Antibody edits against a peptidyl-prolyl cis-trans isomerase

The target, peptidyl-prolyl cis-trans isomerase (possibly one domain of it): MCIDPTKRYTATMNISHGETVLGDVVIALNAAVAPNTVNNFVSLARYHYYDGLTFHRIIPGFMCQGGDPEGSGRGGPGYRFADELPKQGQYQLGSLAMANAGPDTNGSQFFIISGPSGVGLPPSYSLFGQVVKGMDIIDTIEKAPTGSQDRPNPAVTMNSVVITEHDE

The starting antibody Fv, with heavy (HC) and light (LC) chains each numbered sequentially: VH: QVQLVQSGAEVKKPGASVKVSCKASGYTNSLVYFHWVRQAPGQGLEWMGYITPYAGDSKYNEKFRGKATMTSDTSASTAYMELSSLRSDDTAVYYCARGDELDPFLGYWGQGTTVTVSS VL: DIVMTQSPSTLSASVGDRVTITCKASQDVNKYLAWYQQKPGKAPKLLISDASYLESGVPSRFSGSGSGTEFTLTISSLQPDDFATYFCQQLYYVPGTFGQGTKLEIK

The predicted pose of the binder on its target:
Amino acid sequence: MCIDPTKRYTATMNISHGETVLGDVVIALNAAVAPNTVNNFVSLARYHYYDGLTFHRIIPGFMCQGGDPEGSGRGGPGYRFADELPKQGQYQLGSLAMANAGPDTNGSQFFIISGPSGVGLPPSYSLFGQVVKGMDIIDTIEKAPTGSQDRPNPAVTMNSVVITEHDE
Amino acid sequence: QVQLVQSGAEVKKPGASVKVSCKASGYTNSLVYFHWVRQAPGQGLEWMGYITPYAGDSKYNEKFRGKATMTSDTSASTAYMELSSLRSDDTAVYYCARGDELDPFLGYWGQGTTVTVSS
Amino acid sequence: DIVMTQSPSTLSASVGDRVTITCKASQDVNKYLAWYQQKPGKAPKLLISDASYLESGVPSRFSGSGSGTEFTLTISSLQPDDFATYFCQQLYYVPGTFGQGTKLEIK
Repeated sequence: MCIDPTKRYTATMNISHGETVLGDVVIALNAAVAPNTVNNFVSLARYHYYDGLTFHRIIPGFMCQGGDPEGSGRGGPGYRFADELPKQGQYQLGSLAMANAGPDTNGSQFFIISGPSGVGLPPSYSLFGQVVKGMDIIDTIEKAPTGSQDRPNPAVTMNSVVITEHDE
Repeated sequence: QVQLVQSGAEVKKPGASVKVSCKASGYTNSLVYFHWVRQAPGQGLEWMGYITPYAGDSKYNEKFRGKATMTSDTSASTAYMELSSLRSDDTAVYYCARGDELDPFLGYWGQGTTVTVSS
Repeated sequence: DIVMTQSPSTLSASVGDRVTITCKASQDVNKYLAWYQQKPGKAPKLLISDASYLESGVPSRFSGSGSGTEFTLTISSLQPDDFATYFCQQLYYVPGTFGQGTKLEIK
């Protein structure tokens, strides 16, 4: 485990839409309730795994999903790990949760809840973070034009994901 | 395993409507689309559109806009497609299909629902 | 709408033959192309996704290749179970159009 679950972690995600840089989204990571999930996200971000990846699936009123190195929905880091699930009703606008293919199949893909349909999801996705700055950027990208399977065109890109560790 | 079970065959007169159902079983935690695909007798496959269950968001092939209405009931894990103002050239087998949560291609298909429109 | 053109429309072949079926897109669809097999009275079966990814449970004699506008499905040694109609589908643009189909018949 590369994190100390007693410390506070934030992620700063720089986002562009096509060639236009939209700015930074800042995310508070909840290592206290989802230590393994936060450890995975921090580890991947520190290896620059997410740098240049896209939000390949964006659905207005619902969520923005990304973190697949293939951009297909099929990609991942080559391993899977156990869920750290919330209780019913804990999702809110700006929540970060892990995408999965059923119980205990977490990899690298995650989504950011952008609307009421996402808030209403059953508690089947590990909840590990909360947008604390830049929800206006999330609101902007959720309106991006999309093609088949809600793929943004032009792409919505995570240019970088930078982790900051904070003393208690 | 995911299974898609569609409602039974329908015989309708011109001008009527029909609502086809597609129930998914063995599945929870779905961010997955339900697609509808038509196949007229002796013809190829024709994509009609899809719907996302939780968002209610849908995309239609423009050929079927106004003809087909896709809806869903997330509590019942069921997708619906209603065809209105039926004509004889709406006679076809109608399939629902979907992928997995992380594989968007159409790996799971319903058995098909035959809709016959005759006077 | 993206037009997907398959060739040939009908292919006659013998067991053991190597066969190829092509699918041409009217615009660049990247790798977002699937191949399906359909037998009479049955729903289509997904064989290949993302142009070349062999789906689970599909025999290894099936393979797909291509990107952009030209794609092929290859069966390296035809078996009796392989006589069917094959469809390509692009899933890059809406509507997610199918090709017209290729009927593979016993010679």

Every structure and binding outcome here is computed, and none is measured.

1. Problem: LC Y92 packs against target R151 and shares a backbone hydrogen bond with S148. Will the target be bound less tightly after LC Y92W? Solution: No, about equally tightly in the prediction, so the starting design stays. Tryptophan keeps the R151 contact without the hydrogen bond. Elsewhere, HC E101 meets target Y125 and HC Y54 loses its bond to target S117. Either ring seems able to lie against the arginine.

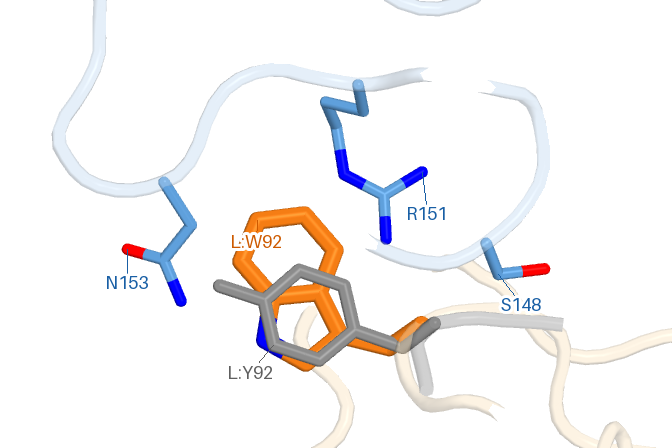
LC Y92W, with the old side chain gray, the new one orange, and target S148, R151 and N153 blue. The close-ups each come from a single predicted structure, whose polar contacts are dashed; only those that persist from model to model count as bonds in the text.

2. Problem: LC D50 forms a salt bridge with target R74. How does binding shift, if at all, with LC D50I? Solution: Predicted binding hardly shifts, and the edit is dropped. Isoleucine rests against target S72 and R74, while LC Y53 replaces LC S49 in hydrogen bonding to R74. The new contacts may offset the lost bridge.

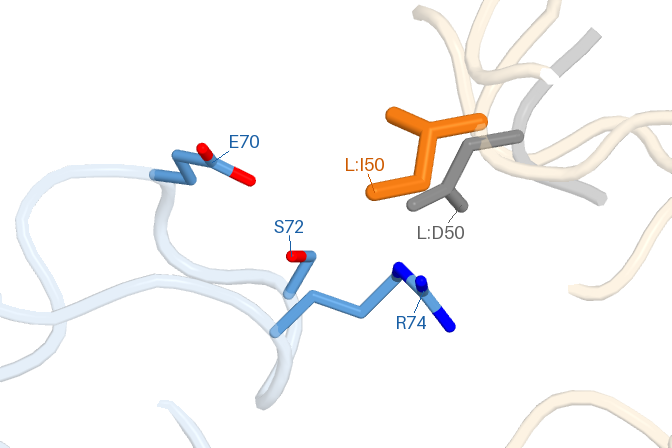
LC D50I beside target E70, S72 and R74.

3. Problem: HC Y54 contacts target F62, L121 and P122, and its backbone bonds to S117. HC E101 only grazes the target's N100 loop and Y125. Would you expect HC Y54F with HC E101S to destabilise the complex? Solution: No, the modelled complex is likely stabilised, and both edits are kept. HC F54 retains all but the F62 contact, and HC S101 makes little contact. HC Y27, N29 and L31 gain contacts along target A99 to A101. Phenylalanine may suit the nonpolar patch, or serine may let neighbours settle closer, but neither edit is tested alone.

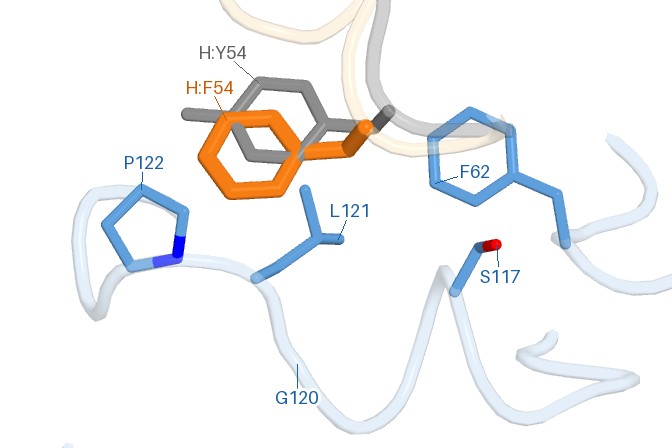
HC Y54F among target F62, S117, L121 and P122.

4. Problem: HC S30 touches target Y125 and hydrogen bonds to it through the backbone. Claim: the HC S30P mutant binds better than the best design so far. Agree or disagree? Solution: Disagree; it is predicted to bind worse, and serine stays. Proline contacts target L121, P122 and Y125, but the hydrogen bond disappears. Its rigid ring and missing backbone NH probably cost more than the packing returns.

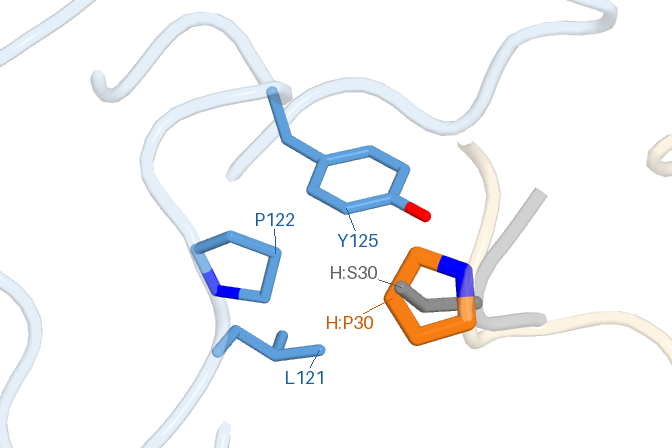
HC S30P near target L121, P122 and Y125.

5. Problem: HC V32 brushes target R57, LC Y32 packs and hydrogen bonds with target R151, and LC V94 lies against target G147 and S148. What would you expect HC V32A, LC Y32W and LC V94L together to do to binding? Solution: Probably strengthen it, by the prediction, and all three carry forward. Alanine has no lasting contact, and leucine keeps valine's partners. Tryptophan gives up the hydrogen bond but spans target G71, S72 and R151. Its broader face may help, even though LC D50 now lies near the like-charged target E70, but the credit cannot be divided.

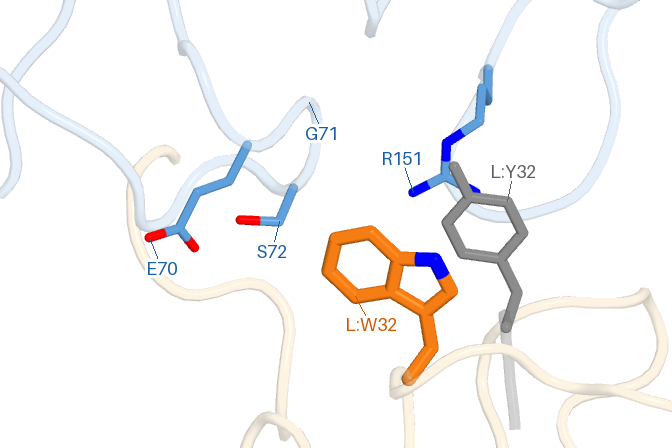
LC Y32W with target E70, G71, S72 and R151.

6. Problem: HC Y27 lies along target A101 to P103. HC L31 nestles among target F62, A99, F111 and Y125, its backbone bonded to R57. Any binding benefit from HC Y27T with HC L31V? Solution: None. The pair is a large predicted liability and is discarded. The antibody cannot be placed reliably, so new contacts are unknown. Shorter, beta-branched side chains may fail to cover the loop or fill the pocket.

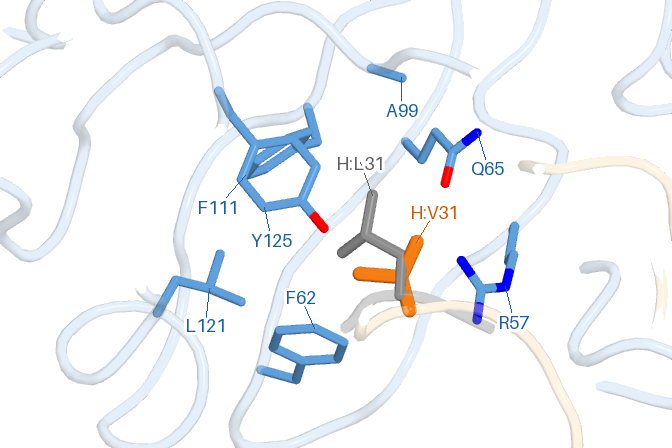
HC L31V with target R57, F62, A99, F111 and Y125.

7. Problem: LC G96 makes no consistent target contact. Will the target be bound less tightly after LC G96M? Solution: No, more tightly in the prediction, and the edit is kept. Methionine reaches target Q149, probably filling space that glycine leaves empty.

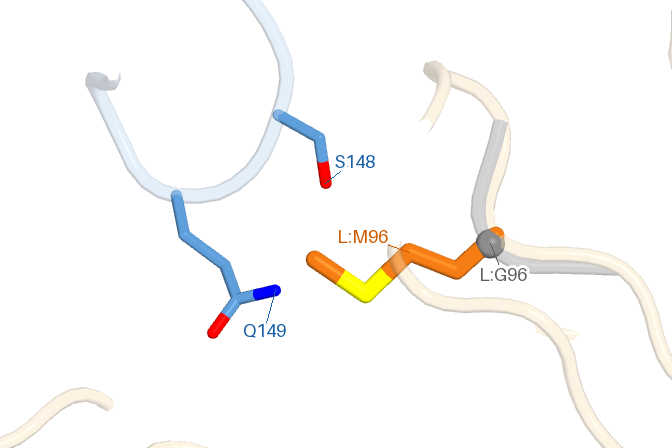
LC G96M beside target S148 and Q149.

8. Problem: HC S30 touches target P122 and bonds to Y125, HC D100 contacts target A101, and the LC L91 backbone bonds to target S148 and Q149. Can you say how binding shifts, if at all, with HC S30F, HC D100W and LC L91Y? Solution: Predicted binding shifts far downward, and none is retained. No dependable bound arrangement emerges. Three larger aromatic side chains may crowd the interface, though any one could be responsible.

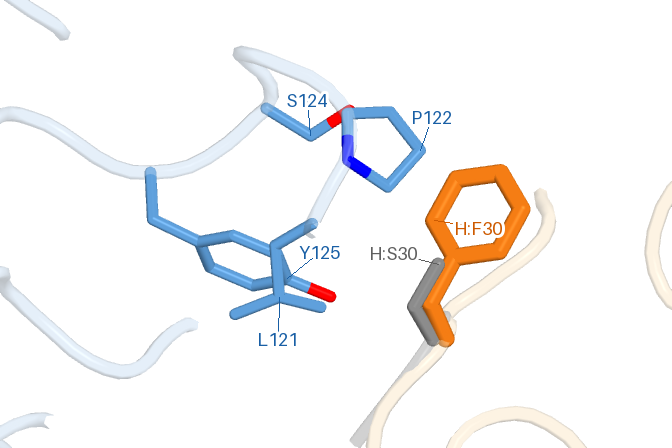
HC S30F with target L121, P122, S124 and Y125.

9. Problem: HC D57 rests on target I59, close to D150. Would you expect HC D57N to destabilise the complex? Solution: No, the modelled complex is likely stabilised, and this mutant becomes the best design so far. Asparagine preserves the I59 contact with a similar shape but no charge, probably relieving repulsion from target D150.

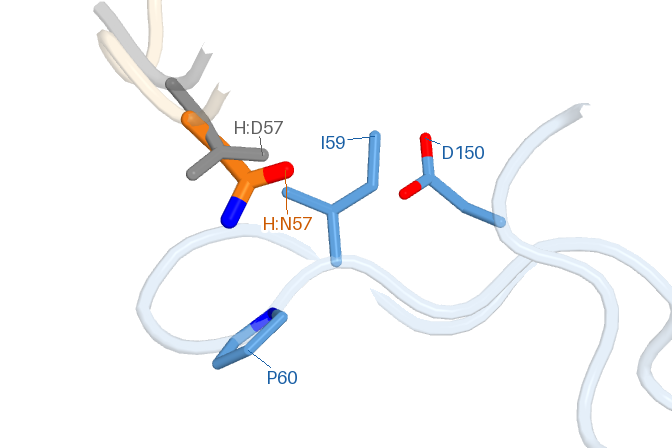
HC D57N near target I59, P60 and D150.

10. Problem: LC Y92 now only skims target S148. Claim: the LC Y92L mutant binds better than the best design so far. Agree or disagree? Solution: Disagree; it is predicted to be about equal, and tyrosine stays. Leucine makes equally faint contact. As with tryptophan earlier, the side chain here seems to matter little.

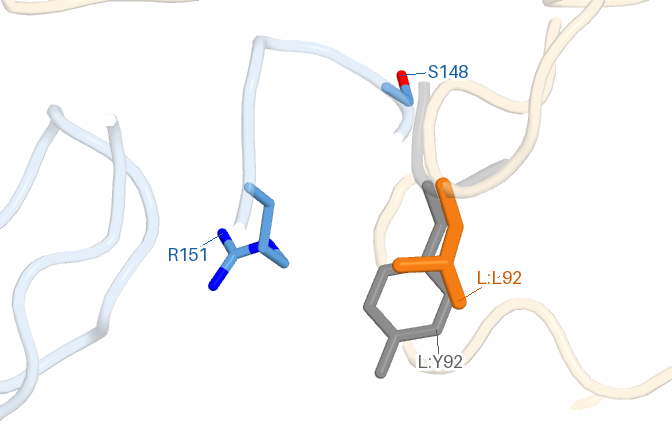
LC Y92L beside target S148 and R151.

11. Problem: HC F105 has only glancing contact with target R74. What, if anything, would you expect HC F105Y to do to binding strength? Solution: Probably nothing, according to the prediction, so it is not adopted. Tyrosine also just brushes R74, and its hydroxyl apparently finds no useful partner.

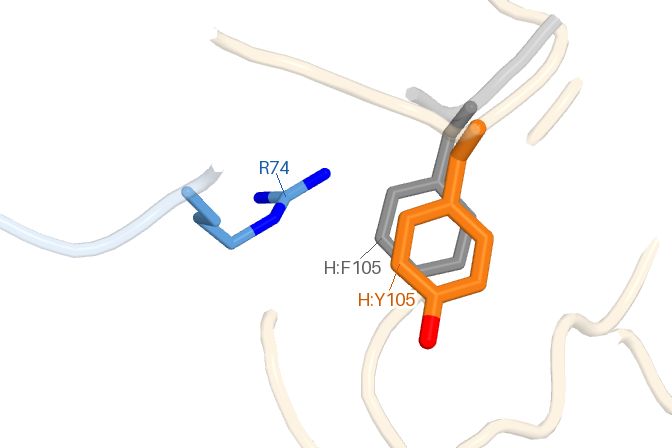
HC F105Y near target R74.

12. Problem: HC T52 sits against target I59 and F62. Any binding benefit from HC T52V? Solution: No predicted benefit and no harm, so threonine remains. The similarly shaped valine only grazes target R57, I59 and F62, suggesting that close packing here contributes little.

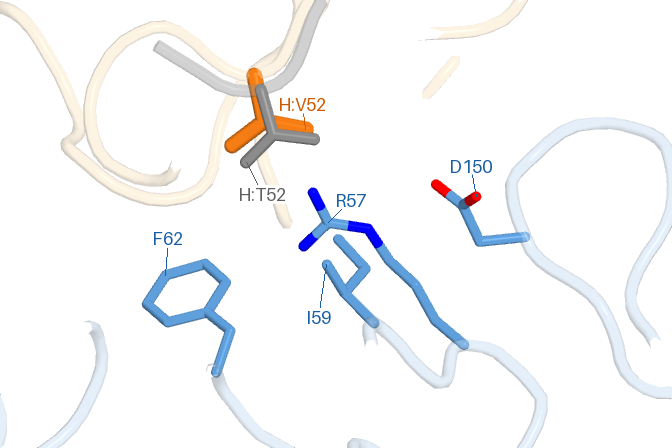
HC T52V with target R57, I59, F62 and D150.

13. Problem: HC L102 contacts target A99, N100, A101 and Q109. Will the target be bound less tightly after HC L102T? Solution: No, about equally tightly as modelled, and leucine stays. Threonine loses A101 but makes a backbone hydrogen bond with target R74, while HC N57 gains a bond to target D150. These polar contacts may compensate for reduced packing.

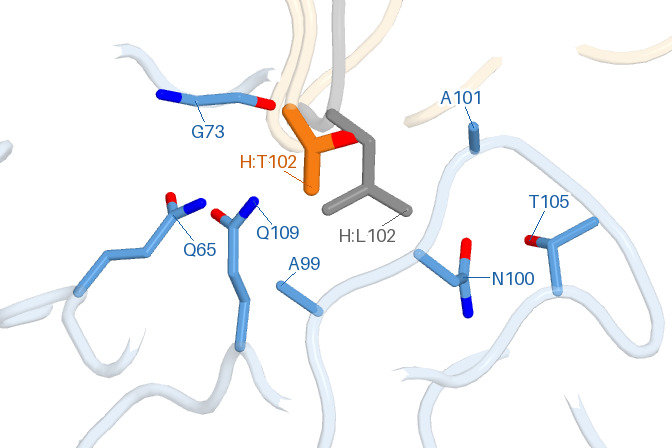
HC L102T among target A99, N100, A101 and Q109.

14. Problem: HC N29 hydrogen bonds to target Y125 and the N100 backbone. HC K59 bonds to target T146 and G147 and forms a salt bridge with D150. How does binding shift, if at all, with HC N29L and HC K59Y? Solution: It shifts sharply downward in the prediction, and both are dropped. Leucine makes only faint contact and tyrosine nothing steady, while HC Y27, L31 and Y50 also lose contacts. Stripping two polar anchors probably explains the fall, though their shares are unknown.

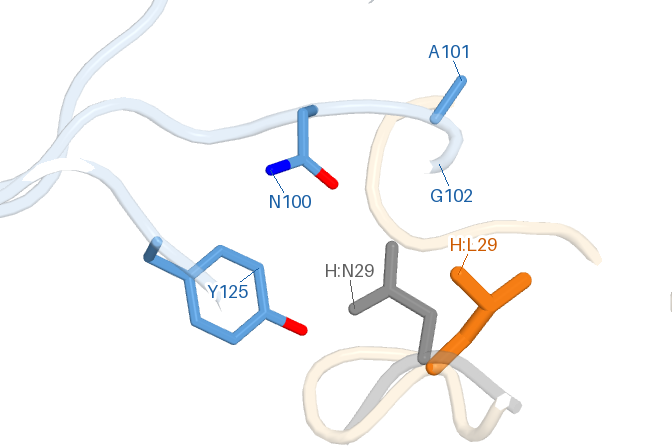
HC N29L near target N100, A101, G102 and Y125.

15. Problem: HC A55 touches target F62. Would you expect HC A55S to destabilise the complex? Solution: No, computed stability stays about the same, and alanine is retained. Serine touches F62 too, so either small side chain appears to fit.

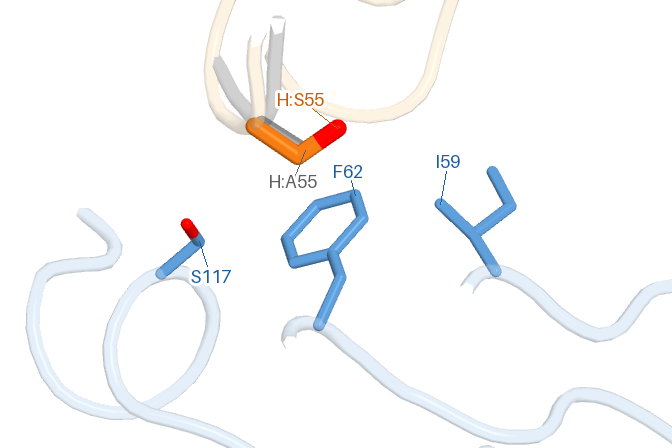
HC A55S with target I59, F62 and S117.

16. Problem: HC Y50 packs against target Q149 and D150, hydrogen bonding to both backbones and the D150 side chain. Claim: the HC Y50L mutant binds better than the best design so far. Agree or disagree? Solution: Disagree; it is predicted to bind far worse and is rejected. Leucine holds no steady contact, and HC K59 loses its bond to the target T146 backbone. Tyrosine's reach and hydroxyl both seem important for gripping this stretch.

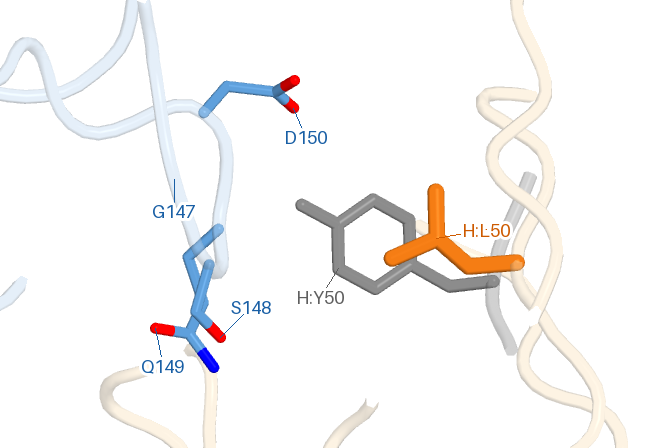
HC Y50L beside target G147, S148, Q149 and D150.

17. Problem: HC Y33 packs and hydrogen bonds with target R57, Q149 and D150. LC Y53 lies against target R74, with which LC E55 forms a salt bridge. What would you expect HC Y33H, LC Y53E and LC E55W to do to binding? Solution: Probably weaken it, as modelled, so none is kept. Histidine still bonds to R57 and D150 but loses the packing and the Q149 bond. Both new LC residues scarcely reach R74, and HC K59 loses its bridge to target D150. These combined losses likely outweigh new packing on R74 by HC D103 and LC S49.

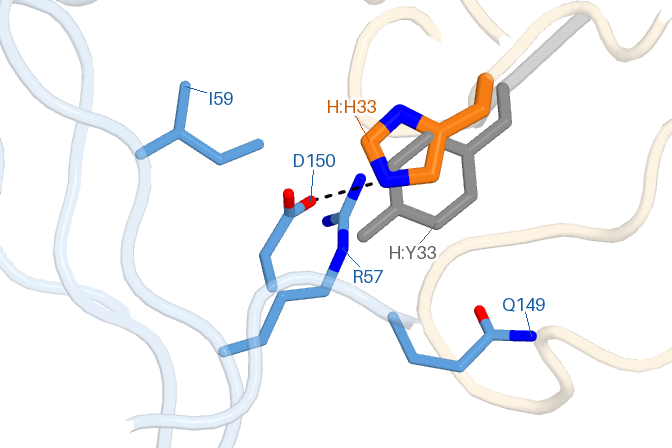
HC Y33H with target R57, I59, Q149 and D150.

The best design overall is mutant 9, predicted to bind far better than the start, with a confidently modelled interface. It carries HC V32A, Y54F, D57N and E101S, and LC Y32W, V94L and G96M.

Its sequence: VH: QVQLVQSGAEVKKPGASVKVSCKASGYTNSLAYFHWVRQAPGQGLEWMGYITPFAGNSKYNEKFRGKATMTSDTSASTAYMELSSLRSDDTAVYYCARGDSLDPFLGYWGQGTTVTVSS VL: DIVMTQSPSTLSASVGDRVTITCKASQDVNKWLAWYQQKPGKAPKLLISDASYLESGVPSRFSGSGSGTEFTLTISSLQPDDFATYFCQQLYYLPMTFGQGTKLEIK

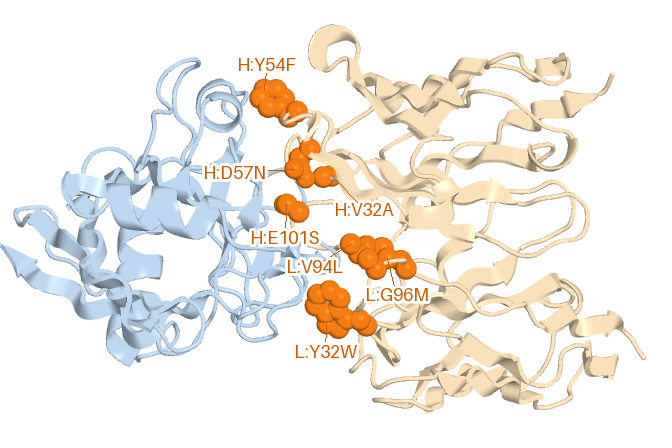
The final complex, with the target pale blue, the binder pale orange and side chains that differ from the start as orange spheres.

The predictions favor a firm polar grip on target T146 to D150. The clearest requirement is tyrosine at HC 50, which leucine cannot replace. HC Y33 and the positively charged HC K59 hold the same stretch, although the evidence for them comes from combined edits. Nearby, neutral asparagine is favored over aspartate at HC 57, and methionine over glycine at LC 96.

Across the interface, the favored design places HC L31 in the hydrophobic pocket around target F62 and F111, with aromatic HC Y27 and polar HC N29 along the target's N100 loop and small HC S30 bonded to target Y125. Aromatic HC F54 and LC W32, nonpolar LC L94, and small HC A32 and S101 are supported only in groups. Acidic HC D103 and LC E55 pair with target R74.

HC 52, 55, 102 and 105 and LC 50 and 92 tolerate the replacements tried, without gain. The predictions argue against an acid at HC 57 beside target D150, proline at HC 30, several bulky additions at once, and edits that shorten the pocket-filling side chains or remove the polar anchors.